An arginine projects from a loop of the target, a CoA-binding domain-containing protein, offering both a positive charge and a long stalk for other side chains to lean on. A histidine and a proline precede it, and nearby segments add a mix of hydrophobic and polar residues to the site. The binder is a helical miniprotein of 87 residues. All structures and binding outcomes here are computed, not measured.

Target sequence: MLPATAPGDNRDMSTSPHRNDDTVIRHLLTTPATWAVVGLSANTQRTAYGVSQFLRSTLGHRIIPVHPRAEEALGETGYAALADIPDGTAVEVVDLFVNSSLVGTIVDEAIAQKDRLGIQALWLQLGVVDEAAAARAAEAGLDVVMNTCPKIEYPRFRV

Starting binder: NNMTPKEVYEYANRRIERVMEEYARKLAKVPEGEKIFEEFAEAYFSPGAKKKVAKVKKKYSKYADLISEAERKLDKILDEYYGYVYV

In silico complex, binder last:
Amino acid sequence: MLPATAPGDNRDMSTSPHRNDDTVIRHLLTTPATWAVVGLSANTQRTAYGVSQFLRSTLGHRIIPVHPRAEEALGETGYAALADIPDGTAVEVVDLFVNSSLVGTIVDEAIAQKDRLGIQALWLQLGVVDEAAAARAAEAGLDVVMNTCPKIEYPRFRV
Amino acid sequence: NNMTPKEVYEYANRRIERVMEEYARKLAKVPEGEKIFEEFAEAYFSPGAKKKVAKVKKKYSKYADLISEAERKLDKILDEYYGYVYV
Repeated sequence: MLPATAPGDNRDMSTSPHRNDDTVIRHLLTTPATWAVVGLSANTQRTAYGVSQFLRSTLGHRIIPVHPRAEEALGETGYAALADIPDGTAVEVVDLFVNSSLVGTIVDEAIAQKDRLGIQALWLQLGVVDEAAAARAAEAGLDVVMNTCPKIEYPRFRV
Repeated sequence: NNMTPKEVYEYANRRIERVMEEYARKLAKVPEGEKIFEEFAEAYFSPGAKKKVAKVKKKYSKYADLISEAERKLDKILDEYYGYVYV
């Protein structure tokens, strides 16, 4: 006899694991738009820097750096938080290079800024996983890509 | 080391405070030292800090090496902290 779930365990009834949608990924990567990159500073040794160069130079996206130090990066003015990005700036994607234990707070900030900035999608980078935050973002009407990188995904769509 | 995110943040701030106190004391020994320290501190903790600190070092060029020493110590603390926060 195979064991069922433990008595009182209702996790299966409330949430399902997030699955990335290849149609969403293709759209985000191949349609030039503005990406706010959370974790992007002038520090060229951080992963966010190299991925942002790829997004800008290869895929033609505009990059807005978001980092508490608000440093200029890639020739773009930086902001300390999503809320500091000026009204009237359209941001399609918020790209999150934030530790999984902390990313949920930034996802909630992005949800709060959704209508003001026109945010359509959140991209939680490779190694960044928060299923509950992904669910909150989806409930708020955002597309979610989680635990992957544009550099990994883009070759899959260029044949 | 099971520090919470708040504890990590507070630890980084205590390290920053110790550096700031060290260089406040070192600068207090030189002409205009309190003013130099205040201008450095304001510049370092402002948006666009790199350019602003460079201006402070140019304005007080005799003490630029001391300011750079403080800057390097603070940069190390912040790099470690942001290495925790960001992937």

The binder initially meets the target through its fourth helix, the short tail that follows, and Pro5 of its first helix. Each mutant is made from the working design, the best so far, and compared with it.

The first swap, Tyr86Asp, replaces a tail residue that nestles against target Val38, Gly39, His67, Pro68 and Val98 and makes a backbone hydrogen bond with target Arg46. It is predicted to disfavor binding strongly. The mutant has no reliable placement on the target, probably because a short, charged aspartate cannot cover the largely nonpolar surface that the ring occupies.

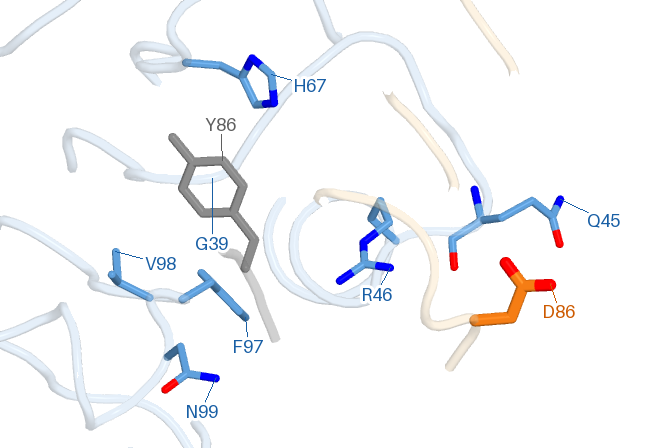
Tyr86Asp near target Gly39, Arg46, His67 and Val98, with the old side chain gray, the new one orange and the target's residues blue. These views use one predicted model apiece and draw its polar contacts as dashes; the description keeps to bonds found in a majority of the models.

Pro5Val alters the first helix where it rests on target Leu102. Predicted affinity falls far below that of the working design, and the modelled docking becomes uncertain. Since valine is also hydrophobic, proline's particular shape or its restraint on the backbone may be what matters.

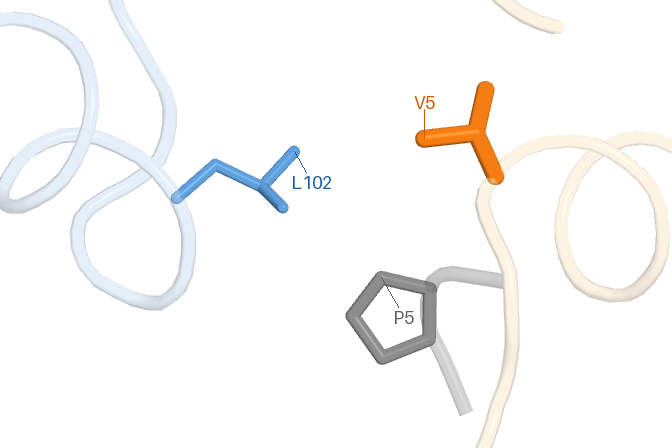
Pro5Val beside target Leu102.

In the fourth helix, Leu78Phe replaces a side chain lying against target Arg69, the projecting arginine. The mutant is predicted to bind much like the working design. Phenylalanine only grazes the arginine, which suggests that close packing here contributes little. Leucine stays.

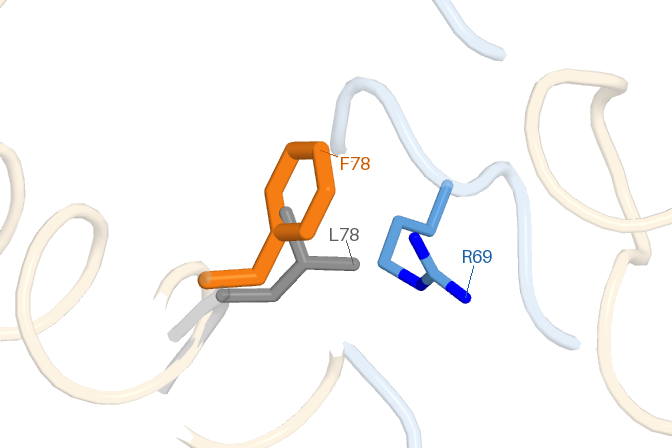
Leu78Phe beside target Arg69.

Val87Ile enlarges the binder's terminal residue, which touches target Phe97 and Val128, pairs its backbone with that of Phe97, and has a backbone hydrogen bond to target Arg46. When introduced, the swap severely impairs predicted binding. No dependable bound arrangement emerges, so the contacts cannot explain why one extra carbon costs so much.

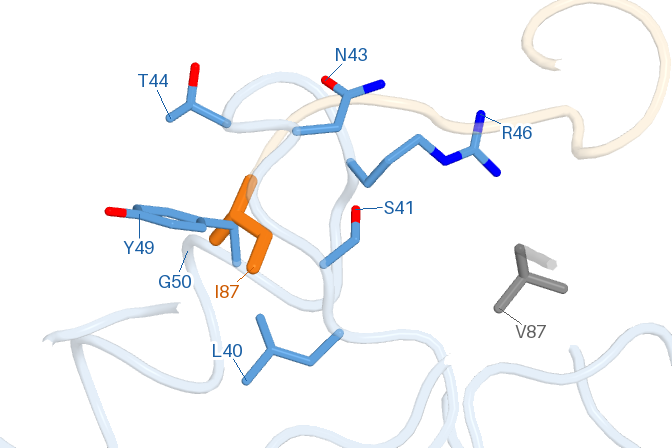
Val87Ile near target Leu40, Ser41, Arg46 and Tyr49.

Lys51Met/Asp75Phe removes charges from the third and fourth helices, where Lys51 brushes target Glu72 and Asp75 brushes target Arg69. The binder ends up with far worse predicted binding. Phe75 lies against the arginine, Met51 makes no lasting contact, and binder Tyr86 loses its packing with target Val38. Losing charges complementary to the target's may contribute, but neither swap can be blamed alone.

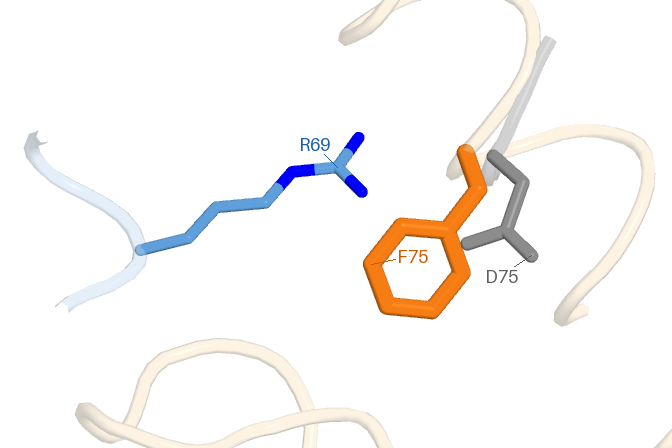
Asp75Phe beside target Arg69.

Ala49Glu/Val87Phe changes a third-helix alanine at the fringe of target Arg69, together with the terminal valine that sits on target Phe97 and Val128. On evaluation, the pair hurts predicted binding. Yet binder Glu49 and Asp79 both gain salt bridges to Arg69, while Phe87 adds packing with target Val98 and trades the bond to target Arg46 for backbone bonds to Thr47 and Ala48. The added contacts do not explain the decline, and they caution against judging a design by contacts alone.

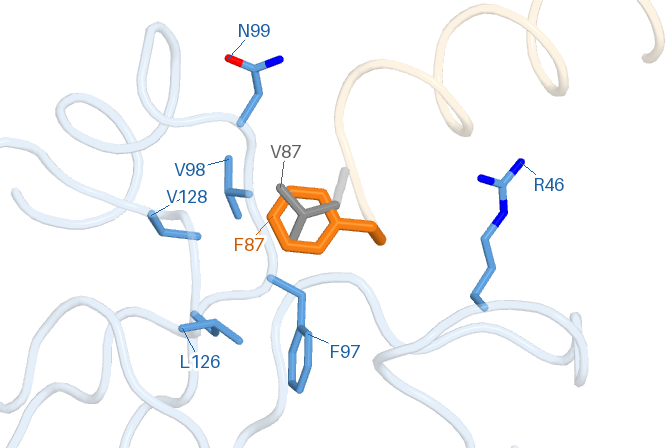
Val87Phe among target Arg46, Phe97, Val98 and Val128.

Asp79Asn neutralizes a fourth-helix residue that has no persistent target contact in the working design. The swap heavily disfavors predicted binding and leaves the binder's placement unresolved. Direct contacts offer no reason, although longer-range attraction to the site's arginines could be involved.

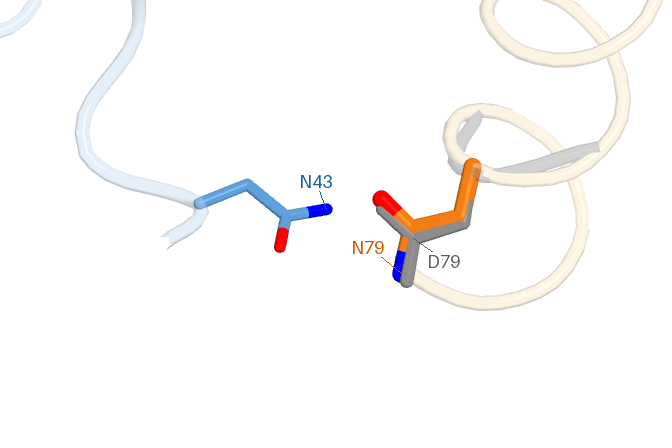
Asp79Asn near target Asn43.

Glu42Lys/Tyr44Phe modifies the second helix, where Glu42 has no regular partner on the target and Tyr44 skims target Arg69. Predicted affinity is about retained. Lys42 likewise finds no partner and Phe44 still skims the arginine, suggesting that the tyrosine hydroxyl does little. The starting sequence remains the working design.

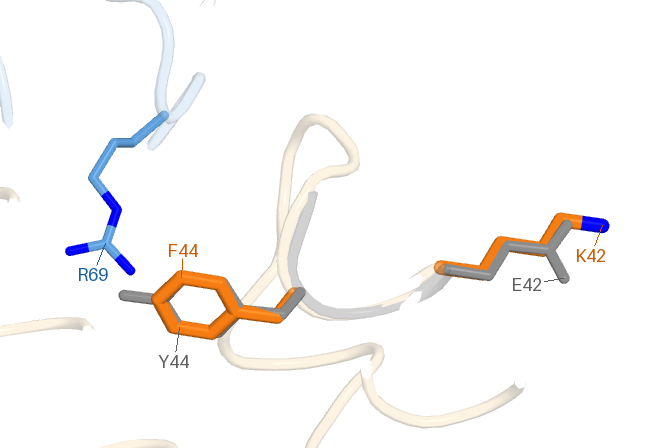
Glu42Lys/Tyr44Phe with target Arg69.

Ala12Tyr places a large ring in the first helix, at a position with no stable target contact. This mutant is predicted to bind more tightly and becomes the working design. Tyr12 makes no stable contact either, but binder Tyr84 now settles against target Leu102. The benefit therefore seems indirect, perhaps a small adjustment in how the helices sit together.

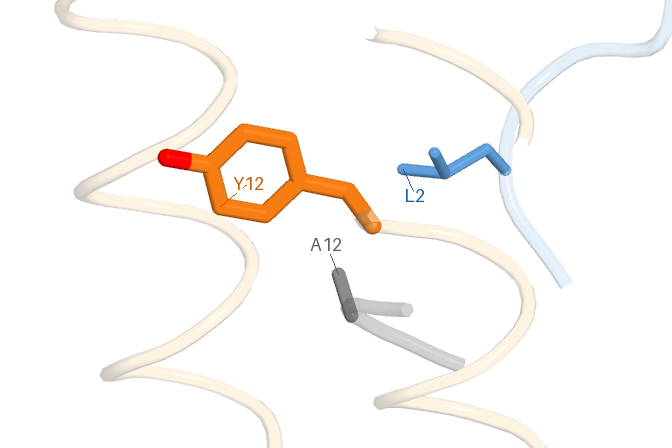
Ala12Tyr with target Leu2.

Asp75Asn/Gly83Ala changes the fourth helix, where Asp75 now forms a salt bridge with target Arg69 and Gly83 lightly touches target Arg46. Introducing the pair has essentially no effect on predicted binding, and it is not kept. Asn75 only brushes Arg69, and Ala83 remains at the edge of Arg46. The salt bridge appears dispensable, unless alanine's preference for helices offsets its loss.

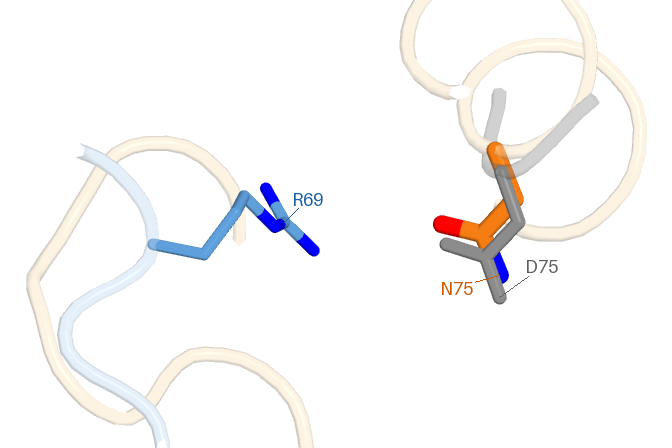
Asp75Asn beside target Arg69.

Ile16Leu/Val87Pro combines a first-helix position lacking steady target contact with the terminal valine, which still pairs with the backbone of target Phe97 and touches Phe97 and Val128. The binder ends up binding better in the prediction, and both swaps are carried forward. Leu16 stays off the interface, while Pro87 gives up valine's contacts and rests on target Asn99. Proline has no amide hydrogen to donate, but its ring may steady the tail in a way that isoleucine and phenylalanine cannot. The gain could also come from Leu16.

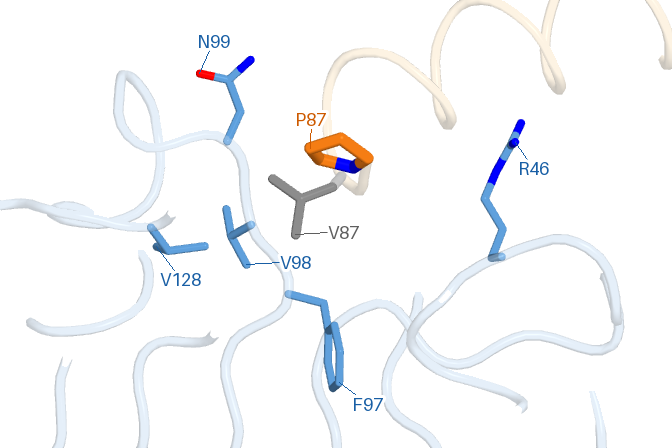
Val87Pro among target Arg46, Phe97, Val98, Asn99 and Val128.

Pro5Thr/Tyr82Leu replaces the proline on target Leu102 and a fourth-helix tyrosine spanning target His67, Pro68 and Arg69. On evaluation, the pair greatly hurts predicted binding. Thr5 touches target Ser101 and Leu102, but Leu82 reaches only Arg69. Binder Leu78 also loses its packing on Arg69, and binder Asp79 loses a backbone hydrogen bond that it has by now acquired with target Arg46. Leucine probably covers the loop less well than a broad ring, though the earlier Pro5Val result makes the missing proline suspect too.

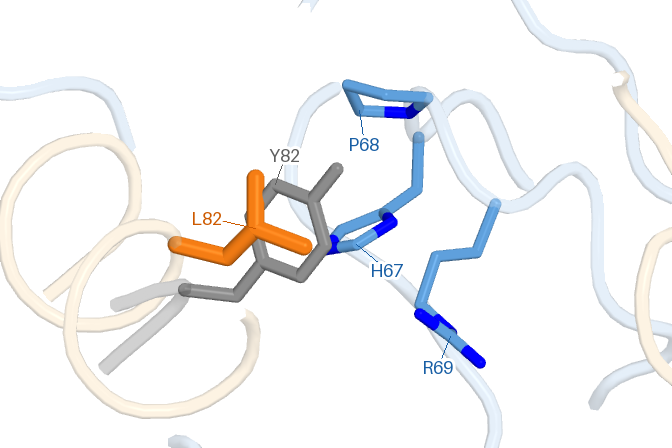
Tyr82Leu beside target His67, Pro68 and Arg69.

Tyr84Phe/Val85Ile alters the end of the fourth helix, where both residues make backbone hydrogen bonds with target Asn99 and Val85 lies against target Leu102. Together the swaps disfavor predicted binding. Those contacts all survive, and Phe84 adds packing with Leu102, so the cause is not evident. Either the missing hydroxyl or the extra bulk at binder position 85 could be responsible.

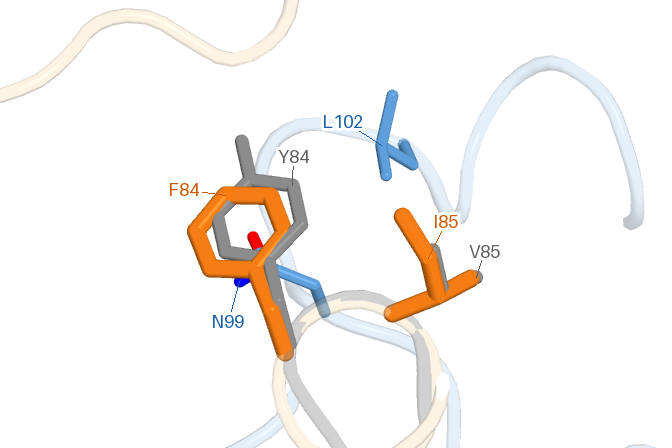
Tyr84Phe/Val85Ile beside target Asn99 and Leu102.

Tyr44Glu puts an acid in place of the second-helix ring that skims target Arg69. Predicted affinity improves, and the mutant becomes the working design. Glu44 forms a salt bridge and a backbone hydrogen bond with the arginine, while binder Leu78 loses its packing there. A well-placed carboxylate probably engages the positive charge better than a loosely touching tyrosine or phenylalanine.

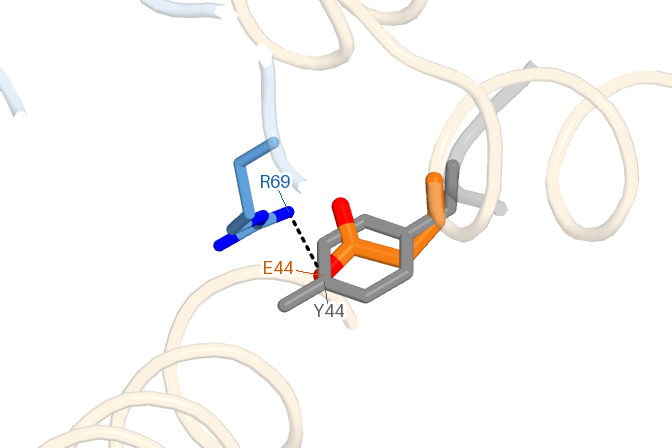
Tyr44Glu beside target Arg69.

Gly83Leu adds a side chain where the fourth helix just meets target Arg46. This mutant is predicted to bind more loosely. Leu83 does press against that arginine, but backbone hydrogen bonds are lost between binder Glu44 and target Arg69 and between binder Asp79 and target Arg46. Since alanine is tolerated here in an earlier pair, leucine may be large enough to nudge the binder out of position.

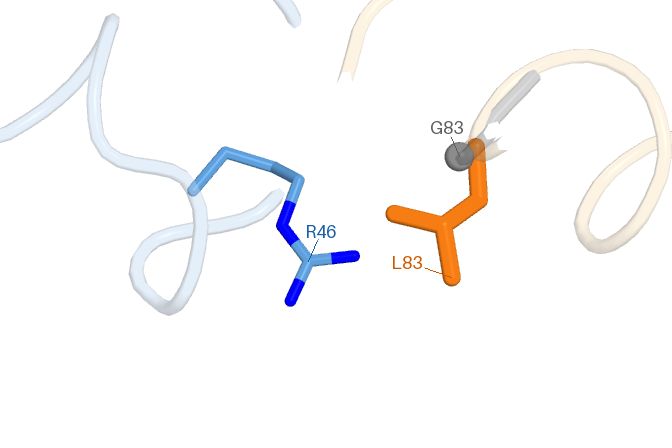
Gly83Leu beside target Arg46.

Leu78Trp enlarges a fourth-helix residue that now only grazes target Arg69. When introduced, it impairs predicted binding. Tryptophan restores packing against the arginine, but binder Pro87 loses a contact with target Val98. Phenylalanine is neutral here in the starting design, so the larger double ring may gain its contact at the expense of the tail's fit.

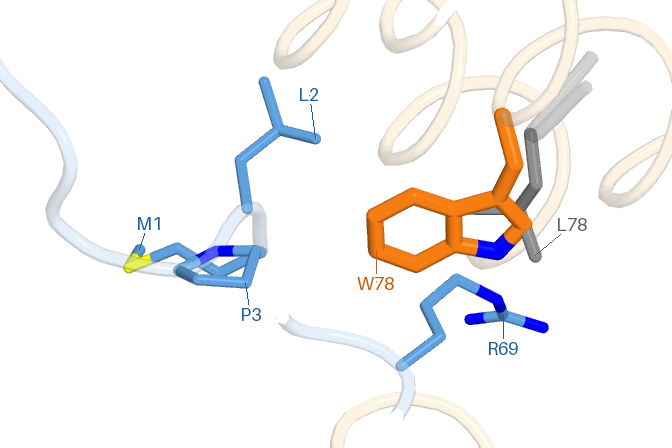
Leu78Trp with target Met1, Leu2, Pro3 and Arg69.

Val85Leu lengthens the fourth-helix residue that pairs with the backbone of target Asn99 and touches target Leu102. The binder ends up with worse predicted binding. Leu85 keeps both interactions, but Leu102 gains contact with binder Tyr86 and loses it with binder Pro5. A larger side chain seems to crowd this junction, which would also fit the result for the pair containing Val85Ile.

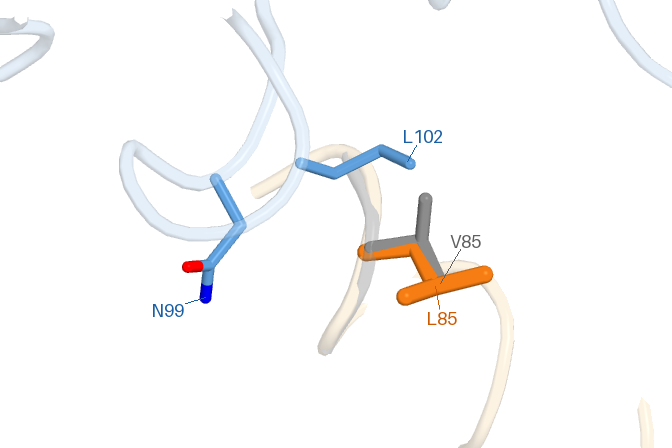
Val85Leu beside target Asn99 and Leu102.

The best design overall is Ala12Tyr/Ile16Leu/Tyr44Glu/Val87Pro. It is predicted to bind far better than the starting binder, and its interface is modelled with confidence.

Final binder: NNMTPKEVYEYYNRRLERVMEEYARKLAKVPEGEKIFEEFAEAEFSPGAKKKVAKVKKKYSKYADLISEAERKLDKILDEYYGYVYP

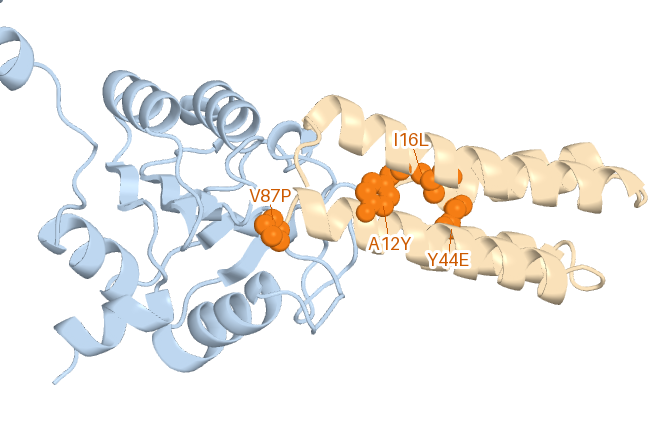
The final complex, with the target pale blue, the binder pale orange and the side chains that differ from the start as orange spheres.

Against this target, the predictions favor broad aromatic side chains at binder positions 82 and 86. Tyr82 lies across target His67, Pro68 and Arg69, and Tyr86 fits among target Val38, Gly39, His67, Pro68 and Val98. Beside them, compact nonpolar residues are preferred: Pro5 and Val85 against target Leu102, and Pro87, adopted together with Leu16, against target Val98 and Asn99. Backbone hydrogen bonds from binder positions 84 and 85 to target Asn99 secure this end of the helix, and Tyr12 appears to help from outside the interface.

Around target Arg69, the predictions favor an acid at binder position 44. Binder Asp75 supplies another, apparently less important, salt bridge, while binder Gly48 pairs with the arginine's backbone and binder Pro47 rests on target Ala80. Binder Asp79, which finishes hydrogen-bonded to target Arg46, is best left acidic. The predictions discourage replacing Pro5, putting a small charged residue at position 86, enlarging Val85, or adding bulk such as leucine at position 83 and tryptophan at 78. An extra contact with either target arginine is no guarantee of better predicted binding, particularly when it comes with the loss of contacts elsewhere.